The target is a bacterial GIY-YIG nuclease family protein.

Target sequence: MLAAMLAESKNKFSGIYVLIFHLSQDVTVTIGKRGELDFQSGWYAYVGSGKSGVEARVRRHLRAHDRPHWHLDYLMHLGKPATAIIGHTQESLECPLAHHLETLFQVIPRFGSSDCRCSGHLFHSPEQAALEEAAVQGMTALGCAAAPIQVDWNWDPTAK

Starting minibinder: GLSFKELAKIKLRAMKEIEDELDADGDEEGTSEVASLRRFFRREVLPRYLSPDEIEEVLWDVA

Structure prediction before any mutation:
């Protein structure tokens, strides 16, 4: 009972996350009437949230994709994942965290910001460490203790 | 009222959350079933109400 409850609790925490990946070459996409958007090579940080299990959400982004159709998953497969930063919270902090990052980094317009007035939830930097430090600082300022975790496509939040 | 475009975003976000919950429960069949319904919604339902440009914008915004 207790062990089962702890395992269930571990897999179902609500929260926010930053997922950092690298693109080794430029990519251009067309977004309907919004036109073409160029993605420079370099480092990207995606800000998201998972109400029914934030670790499960991050894991699903990292796992291929028999069935993924989210643009984040597609972009990550053109590159390589590197870091996850996960904060547990019951508050709606995705948009506040994205607002923090948009003051620091170039933003990819409208990406992942369907339910808020943010400029977008995907950010670019030539420096991996800059994104990681800003994400940790932003989460800390919002009351979410978090540290960077190295990840790859096989990351398993239930393993040690 | 919400437009169909806005309702579509809400439904896609909800499906994403349901898939996360089922995956966290270890319910592989349930996760697969919801993912199939999401793909059907994207491929067969959205085009009945939205232009191709509008669909691309919806999918971008949900990411």
């Amino acid at each position: 009972m207790l062990a089962a409850m702890l395992a269930e609790s571990k897999n179902k925490f609500s929260g926010i996350y930053v997922l950092i990946f690298h693109l080794s070459q430029d990519v251009t996409v067309t977004i309907g009437k919004r036109g073409e958007l160029d993605f420079q090579s370099g480092w990207y940080a995606y800000v998201g949230s998972g109400k029914s299990g934030v670790e499960a959400r991050v894991r699903r982004h990292l796992r291929a994709h028999d069935r993924p159709h989210w643009h984040l998953d597609y972009l990550m497969h053109l590159g390589k994942p590197a870091t996850a930063i996960i904060g547990h919270t019951q508050e709606s902090l995705e948009c506040p965290l994205a607002h923090h990052l948009e003051t620091l980094f170039q933003v990819i317009p409208r990406f992942g910001s369907s339910d808020c007035r943010c400029s977008g939830h995907l950010f670019h930097s030539p420096e991996q460490a800059a994104l990681e430090e800003a994400a940790v600082q932003g989460m800390t300022a919002l009351g979410c203790a978090a540290a960077p975790i190295q990840v790859d496509w096989n990351w398993d939040p239930t393993a040690k | 009222g919400l437009s169909f475009k806005e309702l579509a975003k809400i439904k896609l976000r909800a499906m994403k959350e349901i898939e996360d919950e089922l995956d966290a429960d270890g319910d592989e069949e349930g996760t697969s079933e919801v993912a199939s319904l999401r793909r059907f919604f994207r491929r067969e339902v959205l085009p009945r109400y939205l232009s191709p440009d509008e669909i691309e914008e919806v999918l971008w915004d949900v990411a």

All structures here were computed, and every change in binding is a prediction rather than a measurement.

The first variant changed the binder's leucine 59 to lysine and aspartate 61 to glutamate, and it was a much poorer predicted binder than the starting design. Both positions lay in the third helix. Leu59 had hydrogen-bonded through its backbone to target His71. Asp61 had formed salt bridges with target Arg34 and Arg110, while its backbone paired with the target loop from Gly112 to Ser114. The variant could not be placed reliably on the target, so neither mutation could be singled out. The starting design remained the template, the best design so far and the basis for the next variant.

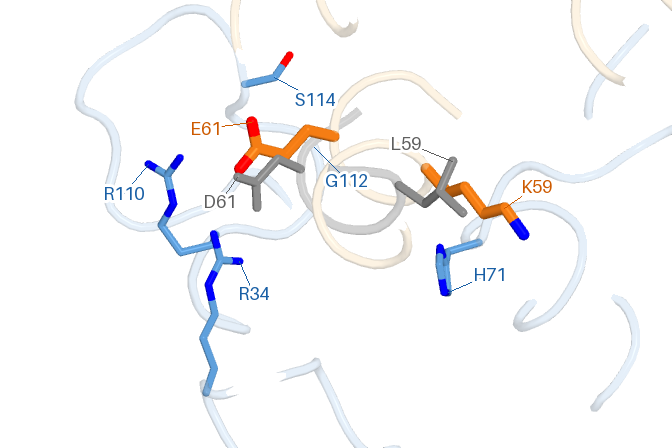
Leucine 59 to lysine and aspartate 61 to glutamate, overlaid on the template's pose near target Arg34, His71 and Arg110, with old side chains gray, new ones orange and target residues blue. Only one of the repeated predictions is pictured each time, with dashes for its possible hydrogen bonds; the text goes by what most predictions agree on, which may be fewer bonds.

The second variant combined alanine 35 to aspartate with leucine 59 to lysine and aspartate 61 to glutamate. The result was again a large predicted loss. Ala35, in the binder's second helix, had made no consistent contact with the target, and an acid there did not rescue the other two mutations. With no dependable model of the complex, the aspartate's own effect remained unknown.

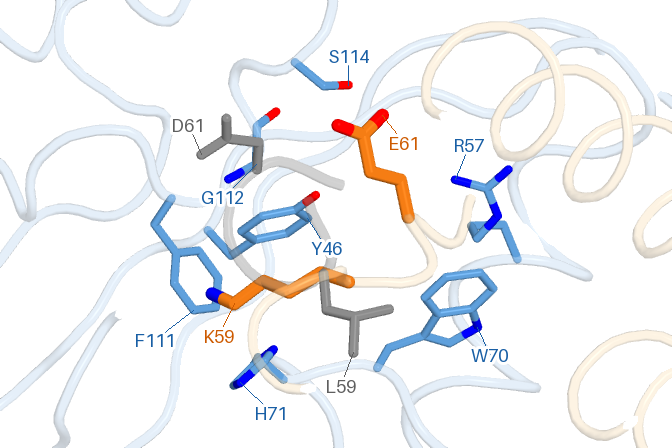
Leucine 59 to lysine and aspartate 61 to glutamate, superimposed on the template's pose, with target Trp70, His71, Phe111 and Ser114.

Changing tryptophan 60 to tyrosine along with aspartate 61 to glutamate was expected to reduce affinity sharply. The binder's Trp60 had sat among target Val29, Ile31, Leu37, Phe39, His71, Arg110 and Phe111, and had hydrogen-bonded to the backbone of Pro109. Tyrosine is smaller and carries its hydrogen-bond donor in a different place, so it might have fitted this largely hydrophobic pocket poorly. That was only an inference, since position 61 changed too and no convincing binding mode emerged.

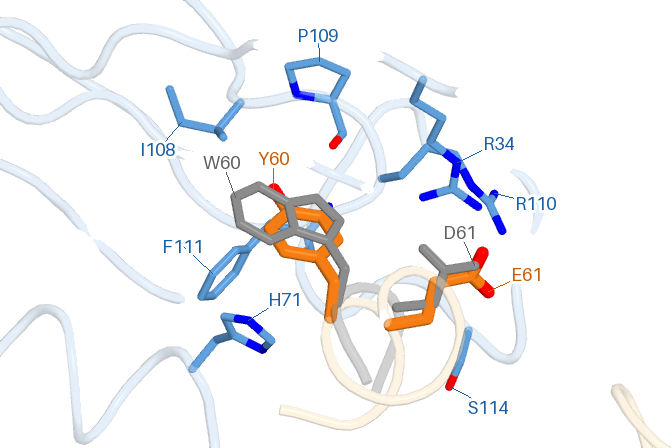
Tryptophan 60 to tyrosine and aspartate 61 to glutamate, laid onto the template's pose beside target Pro109, Arg110 and Phe111.

Lysine 16 to phenylalanine, paired with arginine 42 to phenylalanine, was predicted to be strongly deleterious. In the binder's first helix, Lys16 had rested against target Trp70 and, despite their like charges, Arg57. Phe16 kept Trp70 and touched Arg60 instead. In the second helix, Arg42 had contacted target Trp70 and hydrogen-bonded to the backbone of His69, whereas Phe42 only leaned on Pro68. Binder Arg13 and Asp23 also lost some packing. Added hydrophobic surface apparently did not make up for these losses, though the two mutations could not be separated.

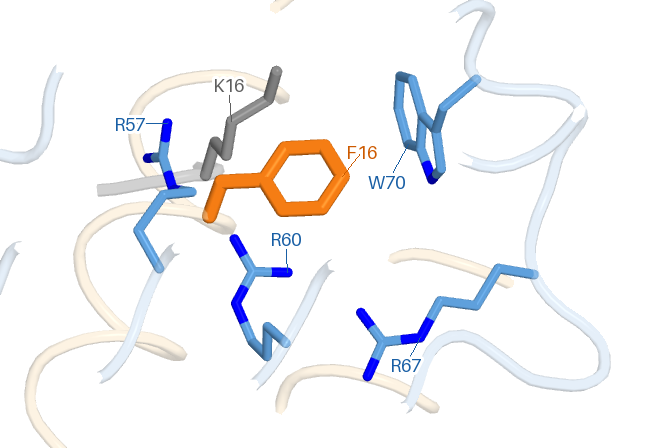
Lysine 16 to phenylalanine, with target Arg57, Arg60, Arg67 and Trp70.

Next came glutamate 56 to glutamine with aspartate 61 to glutamate, a combination expected to enhance affinity. Glu56, in the binder's third helix, had packed against target Ile31 and hydrogen-bonded to His71, while Gln56 only grazed that area. Glu61 gave up the salt bridge to target Arg34 but kept the one to Arg110, along with the backbone pairing. Binder Arg13 gained a hydrogen bond to the backbone of target Ser114, although Glu57 and Trp60 lost contacts. These shifts did not clearly explain the gain. This variant became the template, carrying Gln56 and Glu61 forward. It also showed that Glu61 could be accommodated, which pointed to Lys59 and Tyr60 as the likelier causes of the earlier losses.

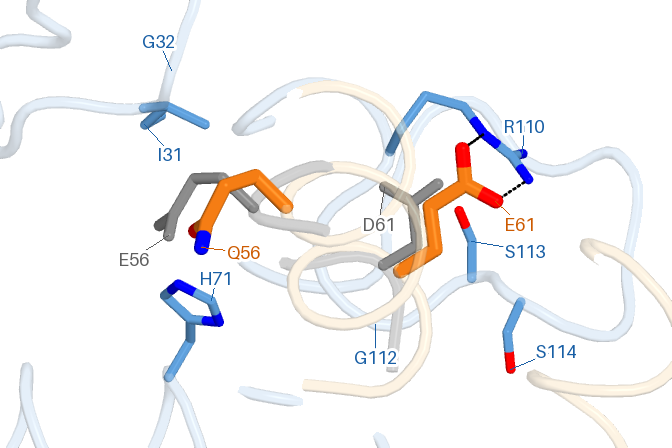
Glutamate 56 to glutamine and aspartate 61 to glutamate, with target Ile31, His71, Arg110 and Gly112 to Ser114.

On this template, lysine 11 to isoleucine, arginine 13 to lysine and leucine 59 to lysine together gave a large predicted loss. The binder's Lys11 had no regular partner on the target, but Arg13 had hydrogen-bonded to target Ser114 and packed against Asp115. The model of the complex was too uncertain to show new contacts. Every variant with Lys59 had fared badly, though that mutation was never tested alone. Since Leu59 met the target through its backbone, its side chain may have mattered for holding the binder's own helices in place.

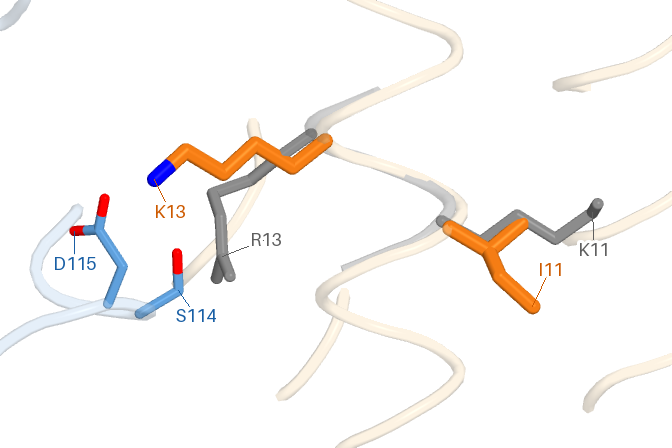
Arginine 13 to lysine and lysine 11 to isoleucine, overlaid on the template's pose near target Ser114 and Asp115.

A variant carrying arginine 42 to leucine and valine 62 to leucine was expected to hurt binding. Leu42 lost the arginine's hydrogen bond to the backbone of target His69 and made no lasting contact in its place. Near the binder's C-terminus, Leu62 kept the valine's contact with target Trp70 and also reached Ser114, but binder Leu12 no longer packed against Trp70. Both replacements of Arg42 had removed the same hydrogen bond, which suggested that it was useful, although each came with a second mutation.

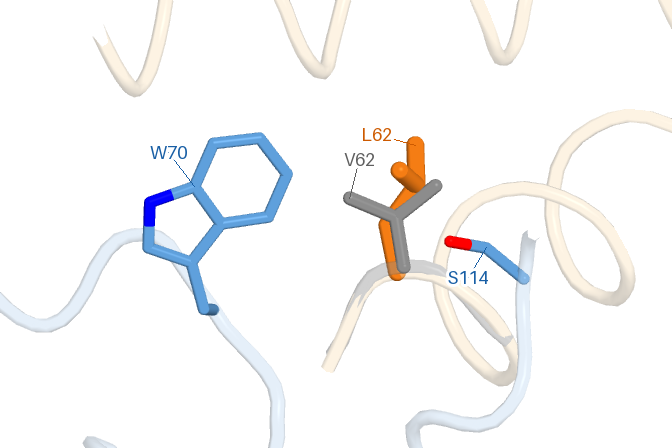
Valine 62 to leucine, with target Trp70 and Ser114.

Alanine 24 to glycine with glutamate 57 to serine also made a poorer predicted binder. Ala24, in the binder's first helix, had touched target Asn11 and Lys12, and glycine lost both contacts. Binder position 57 had no stable contact before or after. The missing methyl group was a plausible cause, but glycine and serine also favor helices less than the residues they replaced, so either could have contributed.

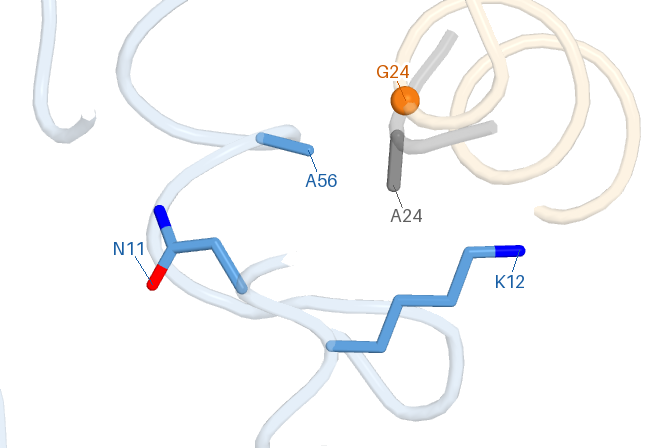
Alanine 24 to glycine, with target Asn11, Lys12 and Ala56.

Tryptophan 60 to tyrosine was then combined with glutamate 61 to aspartate, and the pair was expected to reduce affinity greatly. In the template, Trp60 filled the pocket lined by target Ile31, Leu37, Phe39, Ile108 and Phe111, while Glu61 paired with Arg110. No trustworthy arrangement was found for the variant. Tyr60 had now done badly beside either acid at position 61, whereas Trp60 had given a defined interface with both. The pocket therefore seemed to need more than just an aromatic ring.

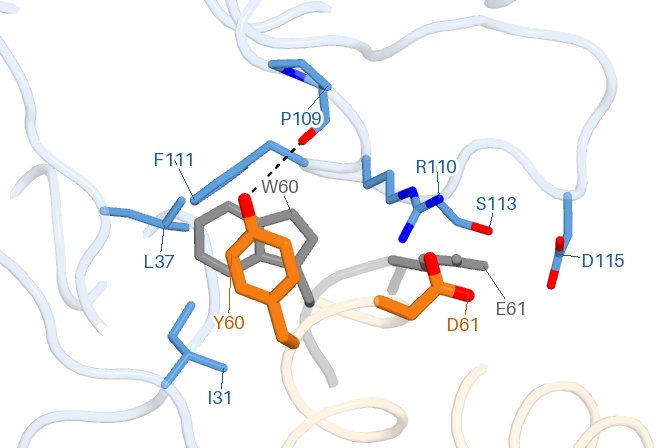
Tryptophan 60 to tyrosine and glutamate 61 to aspartate, with target Ile31, Leu37, Pro109, Arg110 and Phe111.

The following variant changed aspartate 53 to glutamate and alanine 63 to phenylalanine, with a large predicted loss. Asp53, in the binder's third helix, had lain against target Lys33. Ala63, the binder's last residue, had packed against target Phe111 and formed a backbone hydrogen bond with Leu72. A phenyl ring may have been too bulky for such a close approach, but the variant's position on the target was unresolved, and an effect of Glu53 could not be excluded.

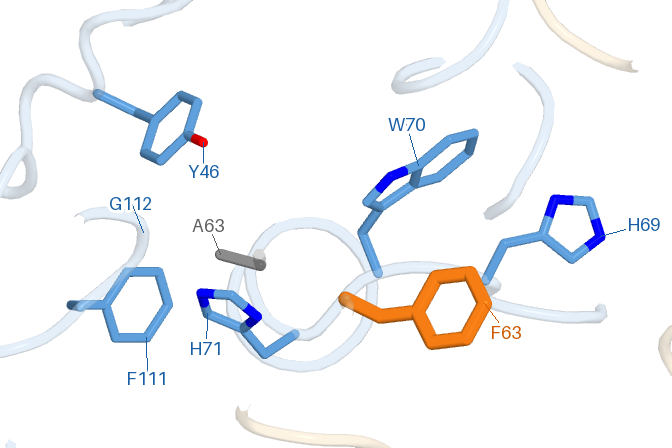
Alanine 63 to phenylalanine, with target Tyr46, Trp70, His71 and Phe111.

Lysine 9 to serine with valine 62 to arginine was predicted to be highly deleterious. The binder's Lys9 had touched target Ser114, and Val62 had packed against Trp70. No reliable complex was obtained. One possibility was that a long, charged arginine fitted poorly where a compact hydrophobic group had been, though shortening Lys9 may also have had a cost.

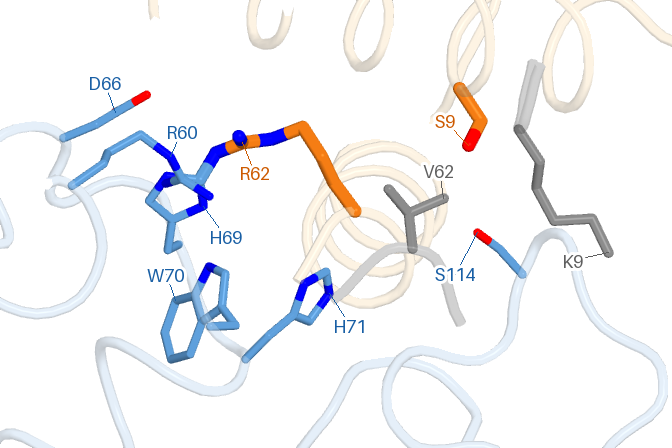
Valine 62 to arginine and lysine 9 to serine, with target Arg60, His69, Trp70 and Ser114.

Two first-helix mutations, lysine 16 to glutamine and alanine 24 to glutamine, were together predicted to be about neutral. Gln16 stayed against target Trp70 and dropped both the packing and the like-charge encounter with Arg57. Gln24 lost target Asn11, kept Lys12, reached Ala56 and hydrogen-bonded to the backbone of Ser52. Binder Arg13 gained a salt bridge to target Asp115, while Asp23 lost its packing against Arg60. The new contacts brought no clear net benefit, and the template was retained.

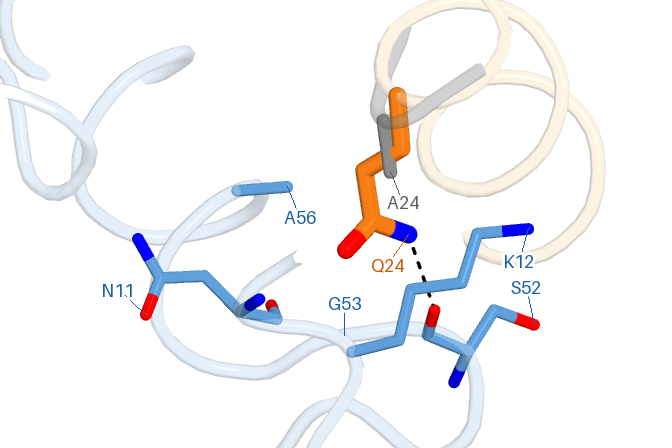
Alanine 24 to glutamine, with target Asn11, Lys12, Ser52 and Ala56.

Lysine 16 to methionine, tryptophan 60 to arginine and glutamate 61 to aspartate made a far poorer predicted binder. The modelling gave no clear placement to compare with the template, where Lys16 met target Trp70 and Glu61 met Arg110. Arg60 was the strongest suspect among the binder's new residues, because it would bring a positive charge into the hydrophobic pocket that had held Trp60, close to target Arg110. The three effects were not isolated, however.

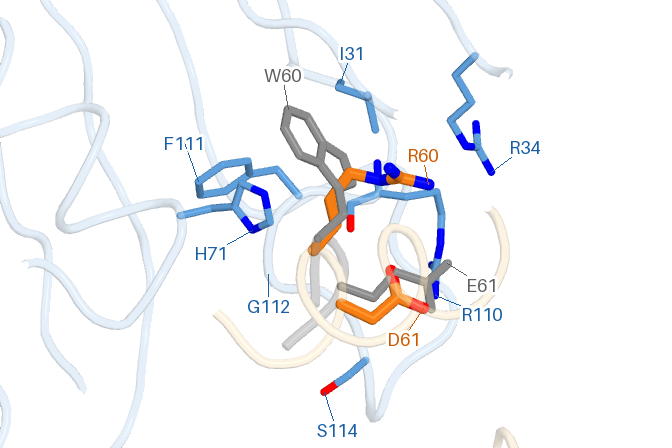
Tryptophan 60 to arginine and glutamate 61 to aspartate, laid onto the template's pose with target Ile31, Arg34, Arg110 and Phe111.

Two charge reversals, arginine 39 to aspartate and glutamate 61 to lysine, were expected to hurt binding. Arg39, in the binder's second helix, had only brushed target His69, and Asp39 made no persistent contact. Lys61 still packed against target Arg110 and Ser114, but it lost the salt bridge to Arg110 and the backbone hydrogen bond with Gly112. These losses suggested that position 61 was better served by an acid, although Asp39 may have contributed.

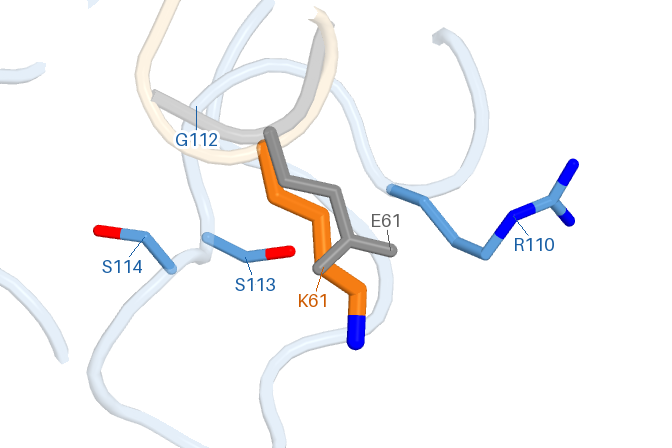
Glutamate 61 to lysine, with target Arg110, Gly112, Ser113 and Ser114.

Combining lysine 9 to proline, arginine 13 to tyrosine and aspartate 20 to serine produced a large predicted loss. All three lay in the binder's first helix. Lys9 and Arg13 had engaged target Ser114, and Asp20 had formed salt bridges with target Arg57 and Arg60. Proline tends to break a helix, tyrosine lacks arginine's charged tip, and serine cannot form a salt bridge. Any of these could have mattered, and the complex was too poorly defined to tell which did.

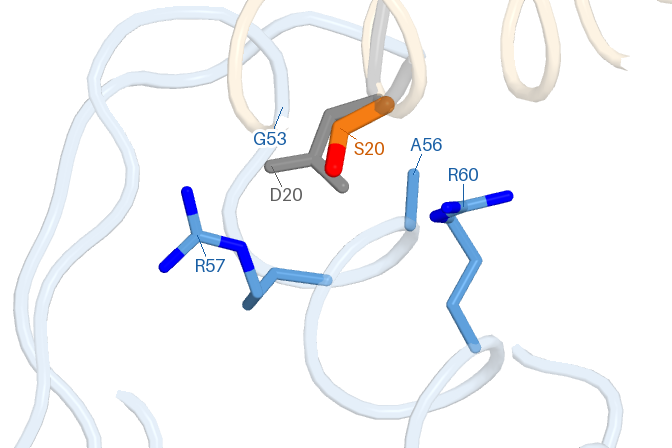
Aspartate 20 to serine, superimposed on the template's pose with target Gly53, Ala56, Arg57 and Arg60.

In the second helix, alanine 35 to aspartate, arginine 38 to isoleucine and arginine 43 to glutamate were together predicted to be beneficial. Where Ala35 had made no steady contact, Asp35 packed against target His69 and hydrogen-bonded to it through both side chain and backbone. Ile38 kept the arginine's contacts with target His69 and Trp70 while removing a positive charge near Arg60. Position 43 stayed clear of the target. Binder Arg42 gained packing against target His69, although Asp20 and Asp23 lost contacts with Arg60. A closer fit around His69 and less repulsion from this basic surface were plausible explanations, but no single mutation could take the credit. All three were kept.

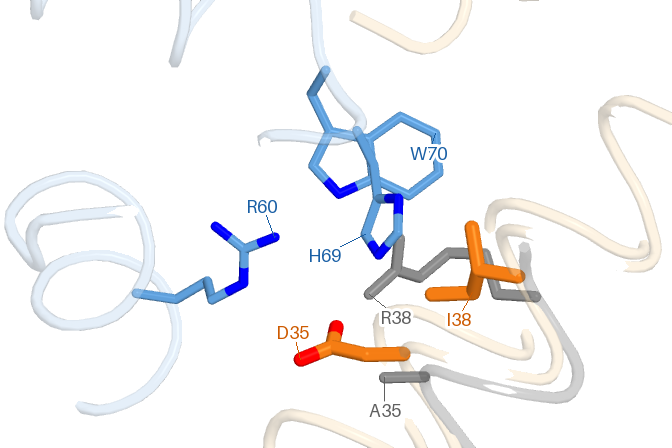
Arginine 38 to isoleucine and alanine 35 to aspartate, with target Arg60, His69 and Trp70.

That variant was the best design overall. It differed from the start by Asp35, Ile38, Glu43, Gln56 and Glu61, and was a much better predicted binder, with a confidently modelled interface.

Final sequence: GLSFKELAKIKLRAMKEIEDELDADGDEEGTSEVDSLIRFFREEVLPRYLSPDEIQEVLWEVA

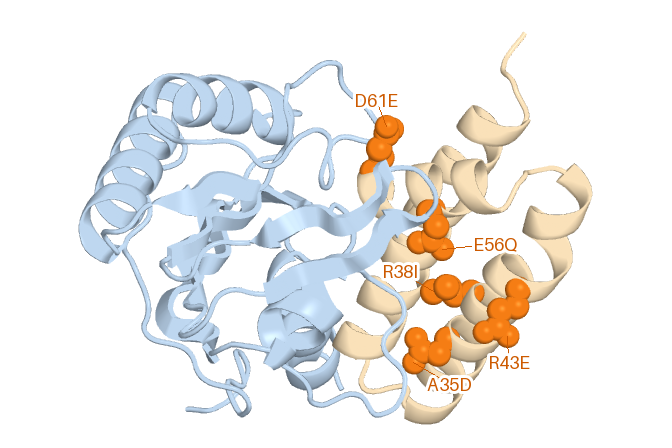
The whole final complex, with the target pale blue, the binder pale orange and the side chains that differ from the start as orange spheres.

For this target, the predictions favored a binder anchored by its C-terminal residues. Position 60 suited tryptophan, which filled the pocket around target Ile31, Leu37, Phe39 and Phe111. Position 61 suited an acid facing target Arg110, with its backbone paired to Gly112 through Ser114. The best design also kept Leu59 and the compact Val62 and Ala63.

Along the first helix, it presented Glu17, Glu19, Asp20, Glu21, Asp23 and Asp25 to the target's basic Lys12, Arg57, Arg59, Arg60 and Arg63, with Arg13 hydrogen-bonding to target Ser114. On the second helix, the favored arrangement around target His69 and Trp70 had an acid at 35, a hydrophobic residue at 38 and an arginine at 42. Binder positions 16 and 24 tolerated glutamine as a pair.

The predictions argued against replacing the binder's Trp60 or Arg42, placing positive charge at 59, 61 or 62, adding bulk at 63, and putting proline or glycine into the first helix. Each warning came from variants with several mutations, so the best supported were those that recurred: keep Trp60, Leu59 and Arg42.